# Editing a nanobody against a nucleoside triphosphate pyrophosphatase

Our target is a nucleoside triphosphate pyrophosphatase from a Gammaproteobacteria bacterium, possibly one domain of it: MVQIILASTSPSRRRILEDLRLPFVATPPVFDEIRNKDALPADLALSNGMGKALSISEDLPPHHWVLGSDQVAFNDEGERFHKASSLEDAEHQLTRCAGHWLHFATSLAIVQGGTVLFKHVEQYSVKFRAMTPSAIRDYVLAEQPVGCAGSFKAETAGWRLFSDASGRDIRSLYGLPILALFDFADEQKVRLPYQGIDDRPRR

Our starting binder is a nanobody: QVQLQESGGGLVQAGGSLRLSCKASGIILSEYDVTWYRQAPGKERELVALILRGGITFTVDSVKGRFTISRDNVQNTVYLEMNNLKPEDTAVYYCNADRTNSPNQYWGQGTQVTVSS

Computed backbone of the complex, before any changes:
């Protein structure tokens, strides 16, 4: 069985794997994220995801996959959305989102022994409700989404702001493409272990 | 039938330079992500540099500032410019072409680079 190493400090990405009962070790990546404003969102997300996975090079078990991921938010015009720097900035970004689609490119890179085995970018999109300035302000005061990409928290009250969504894998919105991971495991004929079964003594 | 052909390897003194080429037939390289790997005797194959279809490049820390990957779409060729070569760069260098969201990969046969002290 392959041992999963998650090259991430993200609590959201850890929770995704925990909820799936997929055993893993989380290891902080040693990688300075690329911030190229002229790069295509998918390419940027993939380059950062690969960089994170490739940064984990020591103390690797014999049969392992290192998972790396990154996420870039952008609109139909290709404008990028950043982590909000203040509540005022969050209001400004959400004003730009009102009534429009916001797209998330979320990468999955799988690395083994310094070789990139798989590269994937999953898109998930949300459409924002028409929102008044006061509705935006109320959300921002309630959730205080400073430091959040796109100025909302999709794991909590952010869904109150959406009128529609499109994509095959909601977990990619939360930070990690999971259907792509399972598709790759199936193609490689690799069985992914279950926490609480594959780590227990036989009876 | 798809073929990737590496060339430009050889023997060079430490501090020297080489330029590797990966020329493709049967595919249009500008539609692919292209990666240079290397493998020294008794070691696992390791990524050295890549160029995504969209033009973003990635280079591992051990060769950053010394190696540059580039693409010539007219010649259907990807290059690895290697400067300030060190003995630890001695390896067989392989060209790989794949696409995001696809399991299909194409590999070249490799070209030997030997850096003498």
């Amino acid at each position: 069985m392959v041992q999963i190493i998650l090259a991430s400090t993200s609590p959201s990405r850890r929770r995704i794997l925990e909820d799936l009962r997929l055993p893993f070790v989380a290891t902080p990546p040693v990688f300075d994220e690329i911030r190229n404003k002229d790069a295509l969102p998918a390419d940027l997300a993939l380059s950062n995801g690969m960089g994170k996975a490739l940064s984990i090079s020591e103390d690797l078990p014999p049969h392992h996959w290192v998972l790396g991921s990154d996420q870039v938010a952008f609109n139909d015009e290709g404008e990028r959305f950043h982590k909000a720097s203040s509540l005022e900035d969050a209001e400004h970004q959400l004003t730009r989102c009102a009534g429009h689609w916001l797209h998330f490119a979320t990468s999955l890179a799988i690395v083994q022994g310094g070789t990139v085995l798989f590269k994937h970018v999953e898109q998930y999109s949300v459409k924002f409700r028409a929102m008044t300035p006061s509705a935006i302000r109320d959300y921002v005061l309630a959730e205080q989404p400073v430091g959040c990409a796109g100025s909302f928290k999709a794991e909590t009250a952010g869904w109150r702001l959406f009128s529609d969504a499109s994509g095959r894998d909601i977990r990619s919105l939360y930070g990690l493409p999971i259907l792509a991971l399972f598709d790759f495991a199936d193609e490689q004929k690799v069985r992914l272990p279950y926490q609480g079964i594959d780590d227990r003594p036989r009876r | 039938q798809v073929q990737l052909q590496e060339s430009g390897g050889g023997l060079v003194q430490a501090g020297g330079s080489l330029r590797l080429s990966c020329k493709a037939s049967g595919i249009i390289l500008s539609e692919y992500d292209v990666t240079w790997y290397r493998q020294a005797p008794g070691k696992e194959r390791e990524l050295v540099a890549l160029i995504l279809r969209g033009g973003i490049t990635f280079t591992v820390d051990s060769v950053k500032g010394r190696f540059t990957i580039s693409r010539d779409n007219v010649q259907n060729t990807v290059y690895l410019e290697m400067n300030n070569l060190k003995p630890e760069d001695t390896a067989v260098y392989y060209c790989n072409a794949d696409r995001t969201n696809s399991p299909n990969q194409y590999w070249g046969q490799g070209t030997q680079v030997t850096v003498s002290s």

The site combines a helix carrying the target's Asp43, Leu46, Met50 and Leu54, a strand from Thr115 to Val121, neighbouring loops, and a second helix around Glu187. The nanobody lays CDR2 against the first helix, while its framework and CDR3 meet the strand. Its Asp33 and Asp98 both form salt bridges with the target's Lys119. Numbering runs sequentially along each chain, without an antibody scheme.

Every structure and outcome here is computed rather than measured, with effects on binding judged from models of the complex. We compare each mutant with the incumbent, the best design so far.

## T100Q

We begin in CDR3, replacing Thr100 with glutamine. The threonine rests against the target's Leu46, His120 and Val121. This mutant ranks lower. Gln100 keeps Leu46 but trades the other two for Lys119, and the binder's Asn101 loses its hydrogen bond to the target's Val121 backbone. The long polar chain probably seats the loop less well.

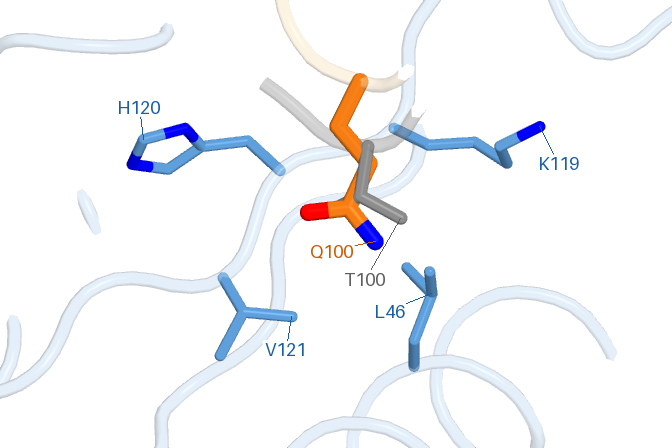
T100Q, with the old side chain in gray, the new one in orange, and target residues Leu46, Lys119, His120 and Val121 in blue. These views use one predicted model apiece and draw its polar contacts as dashes; the description keeps to bonds found in a majority of the models.

## T100Y

Now the same threonine, beside the target's Leu46, His120 and Val121, becomes tyrosine. The prediction comes out about level, so Thr100 stays. The ring touches Leu46, Lys119 and Val121, and small gains and losses elsewhere seem to cancel. Size alone therefore cannot explain the glutamine result; keeping contact with Val121 may matter more.

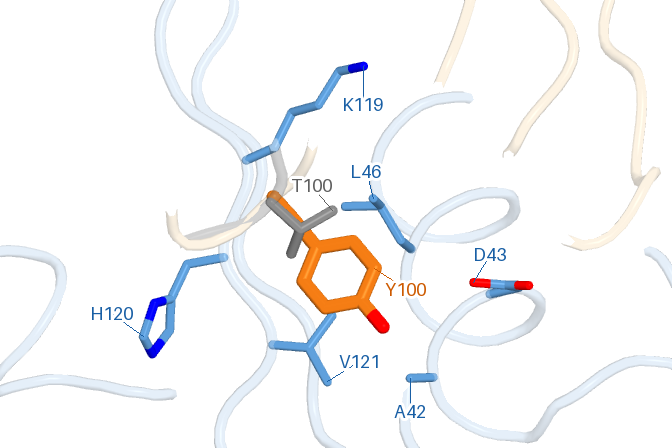
T100Y, shown with target residues including Leu46, Lys119, His120 and Val121.

## L52V

In CDR2, Leu52 leans on the target's Asp43, and we shorten it to valine. The mutant ranks far lower, and the model cannot place the nanobody reliably. Valine may lack the reach to meet the helix, though without a trustworthy structure that is a guess.

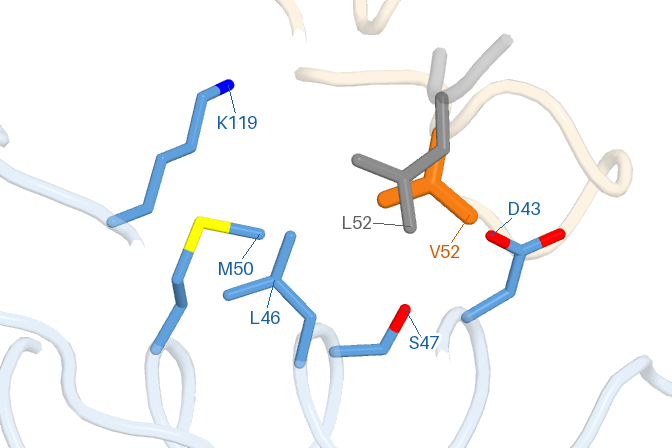
L52V, alongside the target's Asp43, Leu46, Ser47, Met50 and Lys119.

## G54N

The binder's Gly54, also in CDR2, only grazes the target's Asp43. With asparagine here, the design comes out far behind, and no dependable binding arrangement emerges. Glycine permits backbone angles that other residues find costly, and this turn may need them.

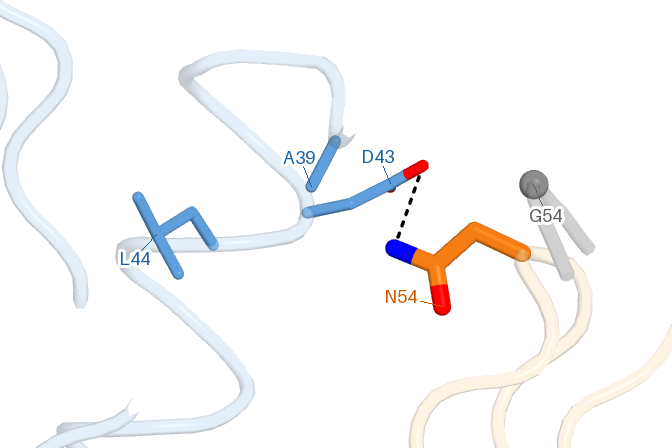
G54N, near the target's Ala39, Asp43 and Leu44.

## L52F

We return to Leu52 and its contact with the target's Asp43, this time substituting phenylalanine. The mutant ranks higher and becomes the incumbent. Phe52 spreads across the target's Asp43, Leu46, Ser47, Met50 and Lys119, while the binder's Leu50 picks up Lys119 and its Phe58 picks up Met50. A broad nonpolar ring likely covers helix surface that leucine leaves open and valine could not reach.

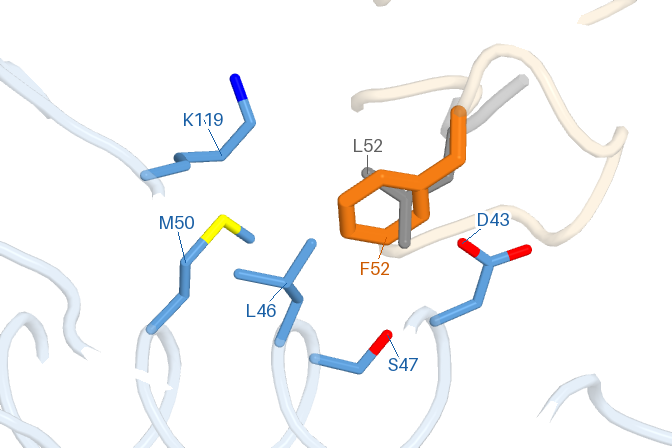
L52F, with the target's Asp43, Leu46, Ser47, Met50 and Lys119.

## N101L

Asn101 in CDR3 pairs its backbone with that of the target's Lys119, touches His120, and hydrogen-bonds to both His120 and the Val121 backbone. We change it to leucine. The result falls far behind in the prediction, with the complex left uncertain. Leucine is similar in size but cannot make side-chain hydrogen bonds, which suggests that the amide helps fasten CDR3 to the strand.

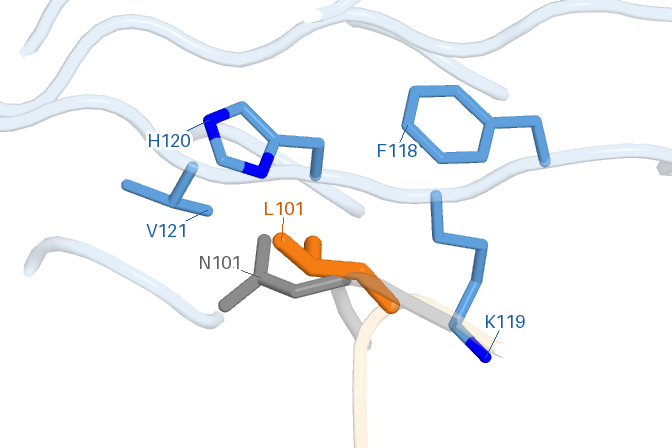
N101L, beside the target's Phe118, Lys119, His120 and Val121.

## F58D

Next, aspartate replaces the binder's Phe58, which lies against the target's Phe31, Ser47, Met50, Gly51 and Leu54. This mutant ranks much lower and yields no credible docking. That patch is mostly nonpolar, so a short charged group would presumably give up the packing and shed water with little in return.

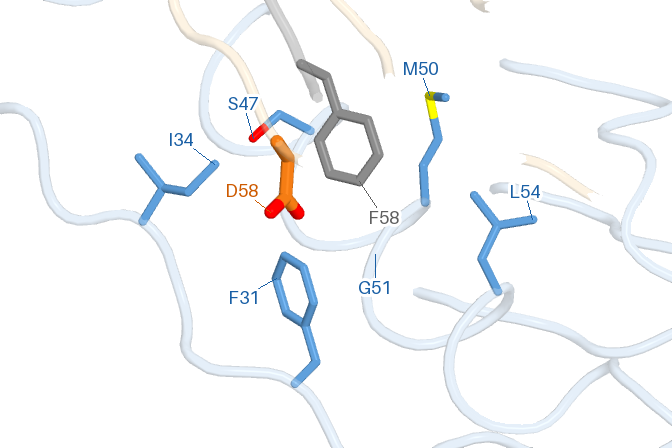
F58D, among the target's Phe31, Ile34, Ser47, Met50, Gly51 and Leu54.

## G54L

At Gly54, with its glancing contact to the target's Asp43, we now try leucine. It comes out far behind, and the nanobody's placement is unresolved. A nonpolar side chain does no better than a polar one, consistent with a constraint on backbone shape or space.

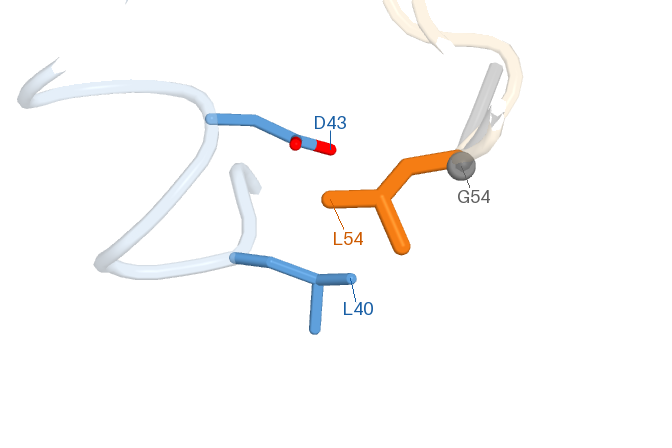
G54L, laid onto the earlier design's pose, with the target's Leu40 and Asp43.

## L50F

The binder's Leu50 sits in CDR2 against the target's Met50 and Lys119. Enlarging it to phenylalanine puts the mutant far lower in the ranking. The ring keeps only Met50; meanwhile the binder's Phe52 loses Lys119 and its Phe58 loses Met50. The extra bulk seems to disturb its neighbours' packing.

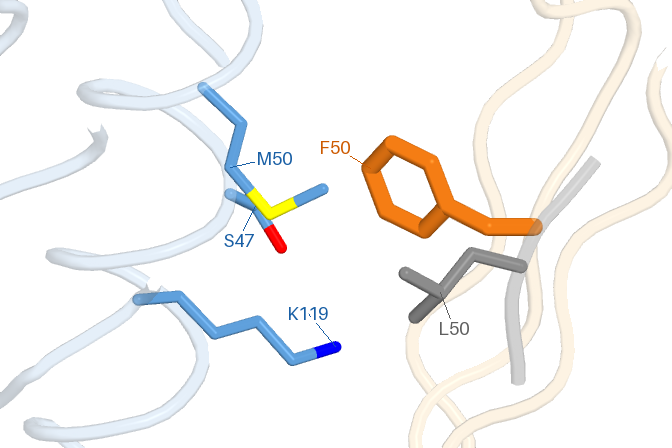
L50F, facing the target's Ser47, Met50 and Lys119.

## L50W

Tryptophan now takes the place of that leucine against the target's Met50 and Lys119. The prediction leaves it far behind, without a convincing bound structure. Both aromatics do badly, so this space probably suits something leucine's size.

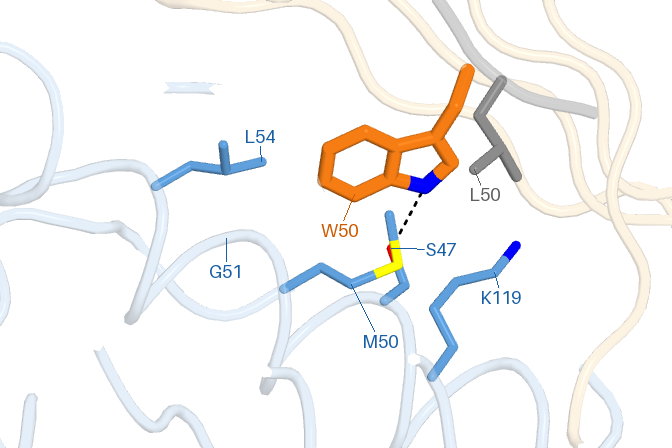
L50W, shown with the target's Ser47, Met50, Gly51, Leu54 and Lys119.

## G54R

Here Gly54, at the edge of the target's Asp43, becomes arginine. The mutant ranks far lower. Yet Arg54 forms a salt bridge with Asp43 and touches the target's Leu40, while the binder's Glu44 loses contact with the target's Gly113. These contacts do not explain so large a drop. Three different chemistries now fare poorly, pointing again to a likely need for glycine itself.

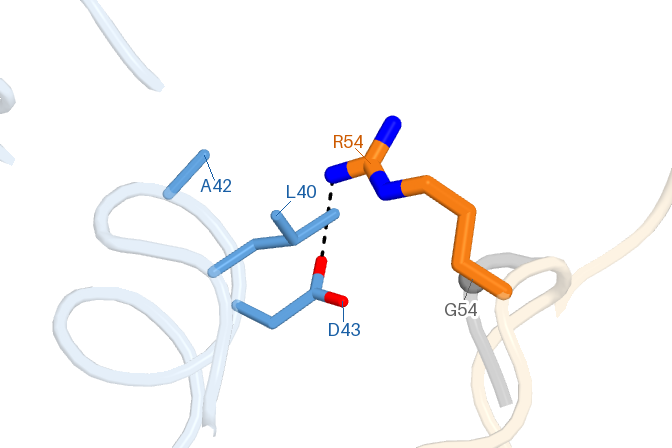
G54R, next to the target's Leu40, Ala42 and Asp43.

## N101Y

We exchange Asn101, hydrogen-bonded to the target's Lys119, His120 and Val121, for tyrosine. The design lands far behind the incumbent. Only the backbone pairing with Lys119 survives at this position, and the binder's Phe52 slips off the target's Met50 and Lys119. Two backbone hydrogen bonds gained elsewhere evidently do not compensate. As with leucine, losing the compact amide is the likely cost.

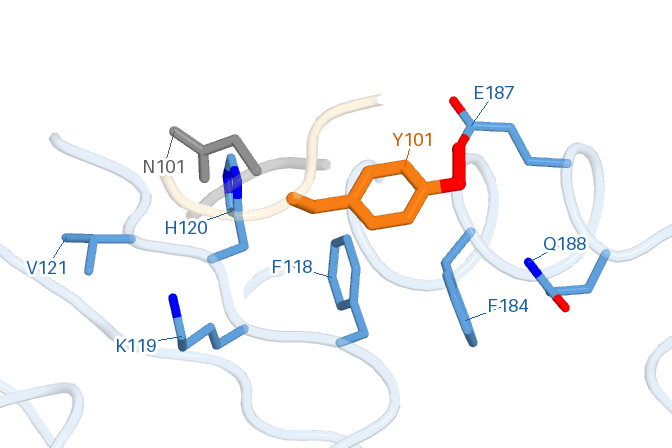
N101Y, with target residues including Lys119, His120, Val121 and Glu187.

## F52D

Phe52, which covers the target's Asp43, Leu46, Ser47, Met50 and Lys119, is changed to aspartate. This ranks far lower, and the model settles on no reliable complex. The edit removes the ring and would put a negative charge near Asp43, and either could hurt. Like valine, aspartate is probably too short for this surface.

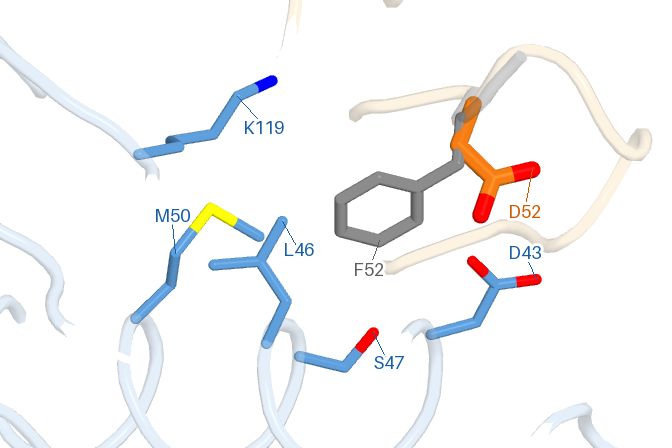
F52D, opposite the target's Asp43, Leu46, Ser47, Met50 and Lys119.

## R53I

Arg53 in CDR2 makes no consistent contact with the target, and we replace it with isoleucine. The mutant comes out ahead and takes over as the incumbent, carrying Phe52 along. Ile53 makes no lasting contact either. In fact, the binder's Phe52 loses the target's Lys119, and its Ile56 loses Asp43. The contacts leave this gain unexplained, though an effect on loop shape is possible.

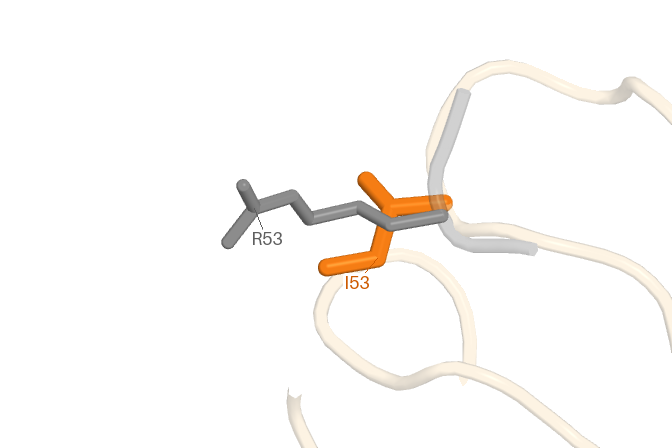
R53I, with no target residue close enough to be drawn.

## I56F

The binder's Ile56, in CDR2, now touches just the target's Ala39. With phenylalanine in its place, the mutant ranks higher, and this edit is carried forward too. Phe56 reaches the target's Asn36, Ala39 and Asp43. Its flat ring probably covers more of the surface where the loop leads into the helix.

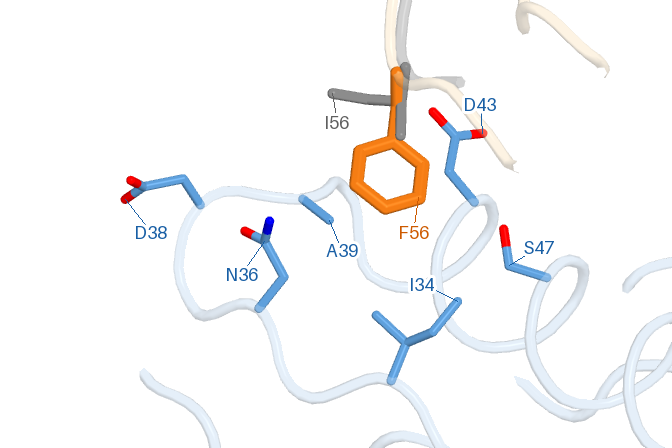
I56F, with target residues including Asn36, Ala39 and Asp43.

## D98S

In CDR3, Asp98 forms a salt bridge with the target's Lys119, and we substitute serine. The ranking is essentially unchanged, so the incumbent keeps Asp98. Ser98 hydrogen-bonds to the same lysine, and the binder's Leu50 also touches it. With the binder's Asp33 still supplying a salt bridge, a neutral partner may be enough.

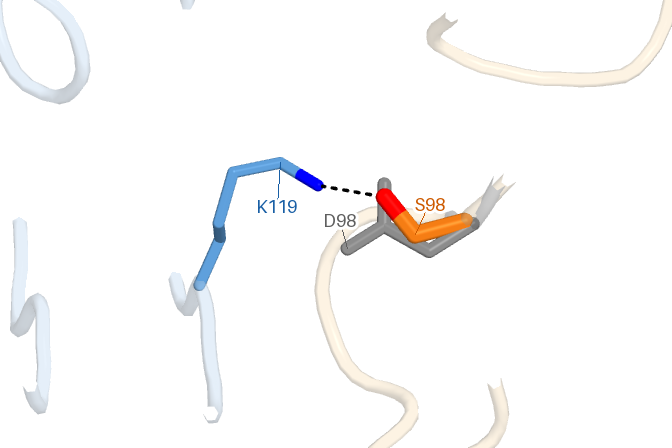
D98S, beside the target's Lys119.

## What this target wants

The best design carries L52F, R53I and I56F. It ranks far higher than the start, and its interface is predicted with confidence.

Its sequence is: QVQLQESGGGLVQAGGSLRLSCKASGIILSEYDVTWYRQAPGKERELVALIFIGGFTFTVDSVKGRFTISRDNVQNTVYLEMNNLKPEDTAVYYCNADRTNSPNQYWGQGTQVTVSS

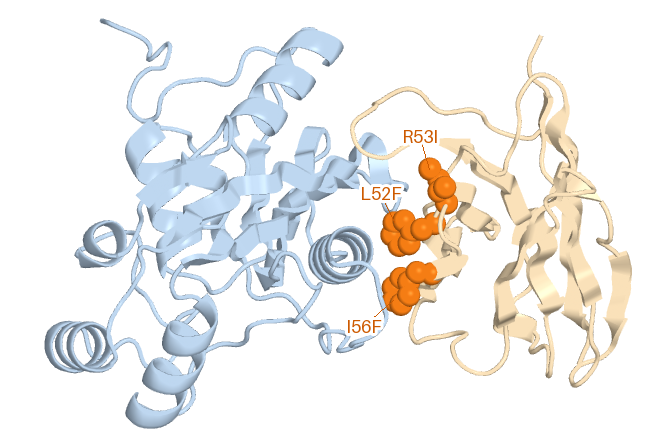
The whole final complex, with the target in pale blue, the binder in pale orange, and side chains that differ from the start as orange spheres.

Along the target's helix and adjoining loop, the predictions favor aromatic rings from CDR2: Phe52 on Asp43 and Leu46, Phe56 on Asn36, Ala39 and Asp43, and Phe58 on the largely nonpolar patch around Phe31 and Met50. They also favor keeping the binder's Leu50 and Gly54, and prefer isoleucine to arginine at 53 for reasons that remain unclear.

Along the strand, they favor the binder's Asn101, hydrogen-bonded to the target's His120 and Val121. Binder position 100 accepts threonine or tyrosine. The target's Lys119 pairs with the binder's Asp33 and with position 98, where aspartate and serine do about equally well. The framework also meets the strand, Tyr37 among its contacts, but is untested here.

On the binder, the predictions argue against valine at 52, aspartate at 52 or 58, aromatic bulk at 50, glutamine at 100, and leucine or tyrosine at 101. They disfavor every side chain tried at 54, even one that makes a salt bridge.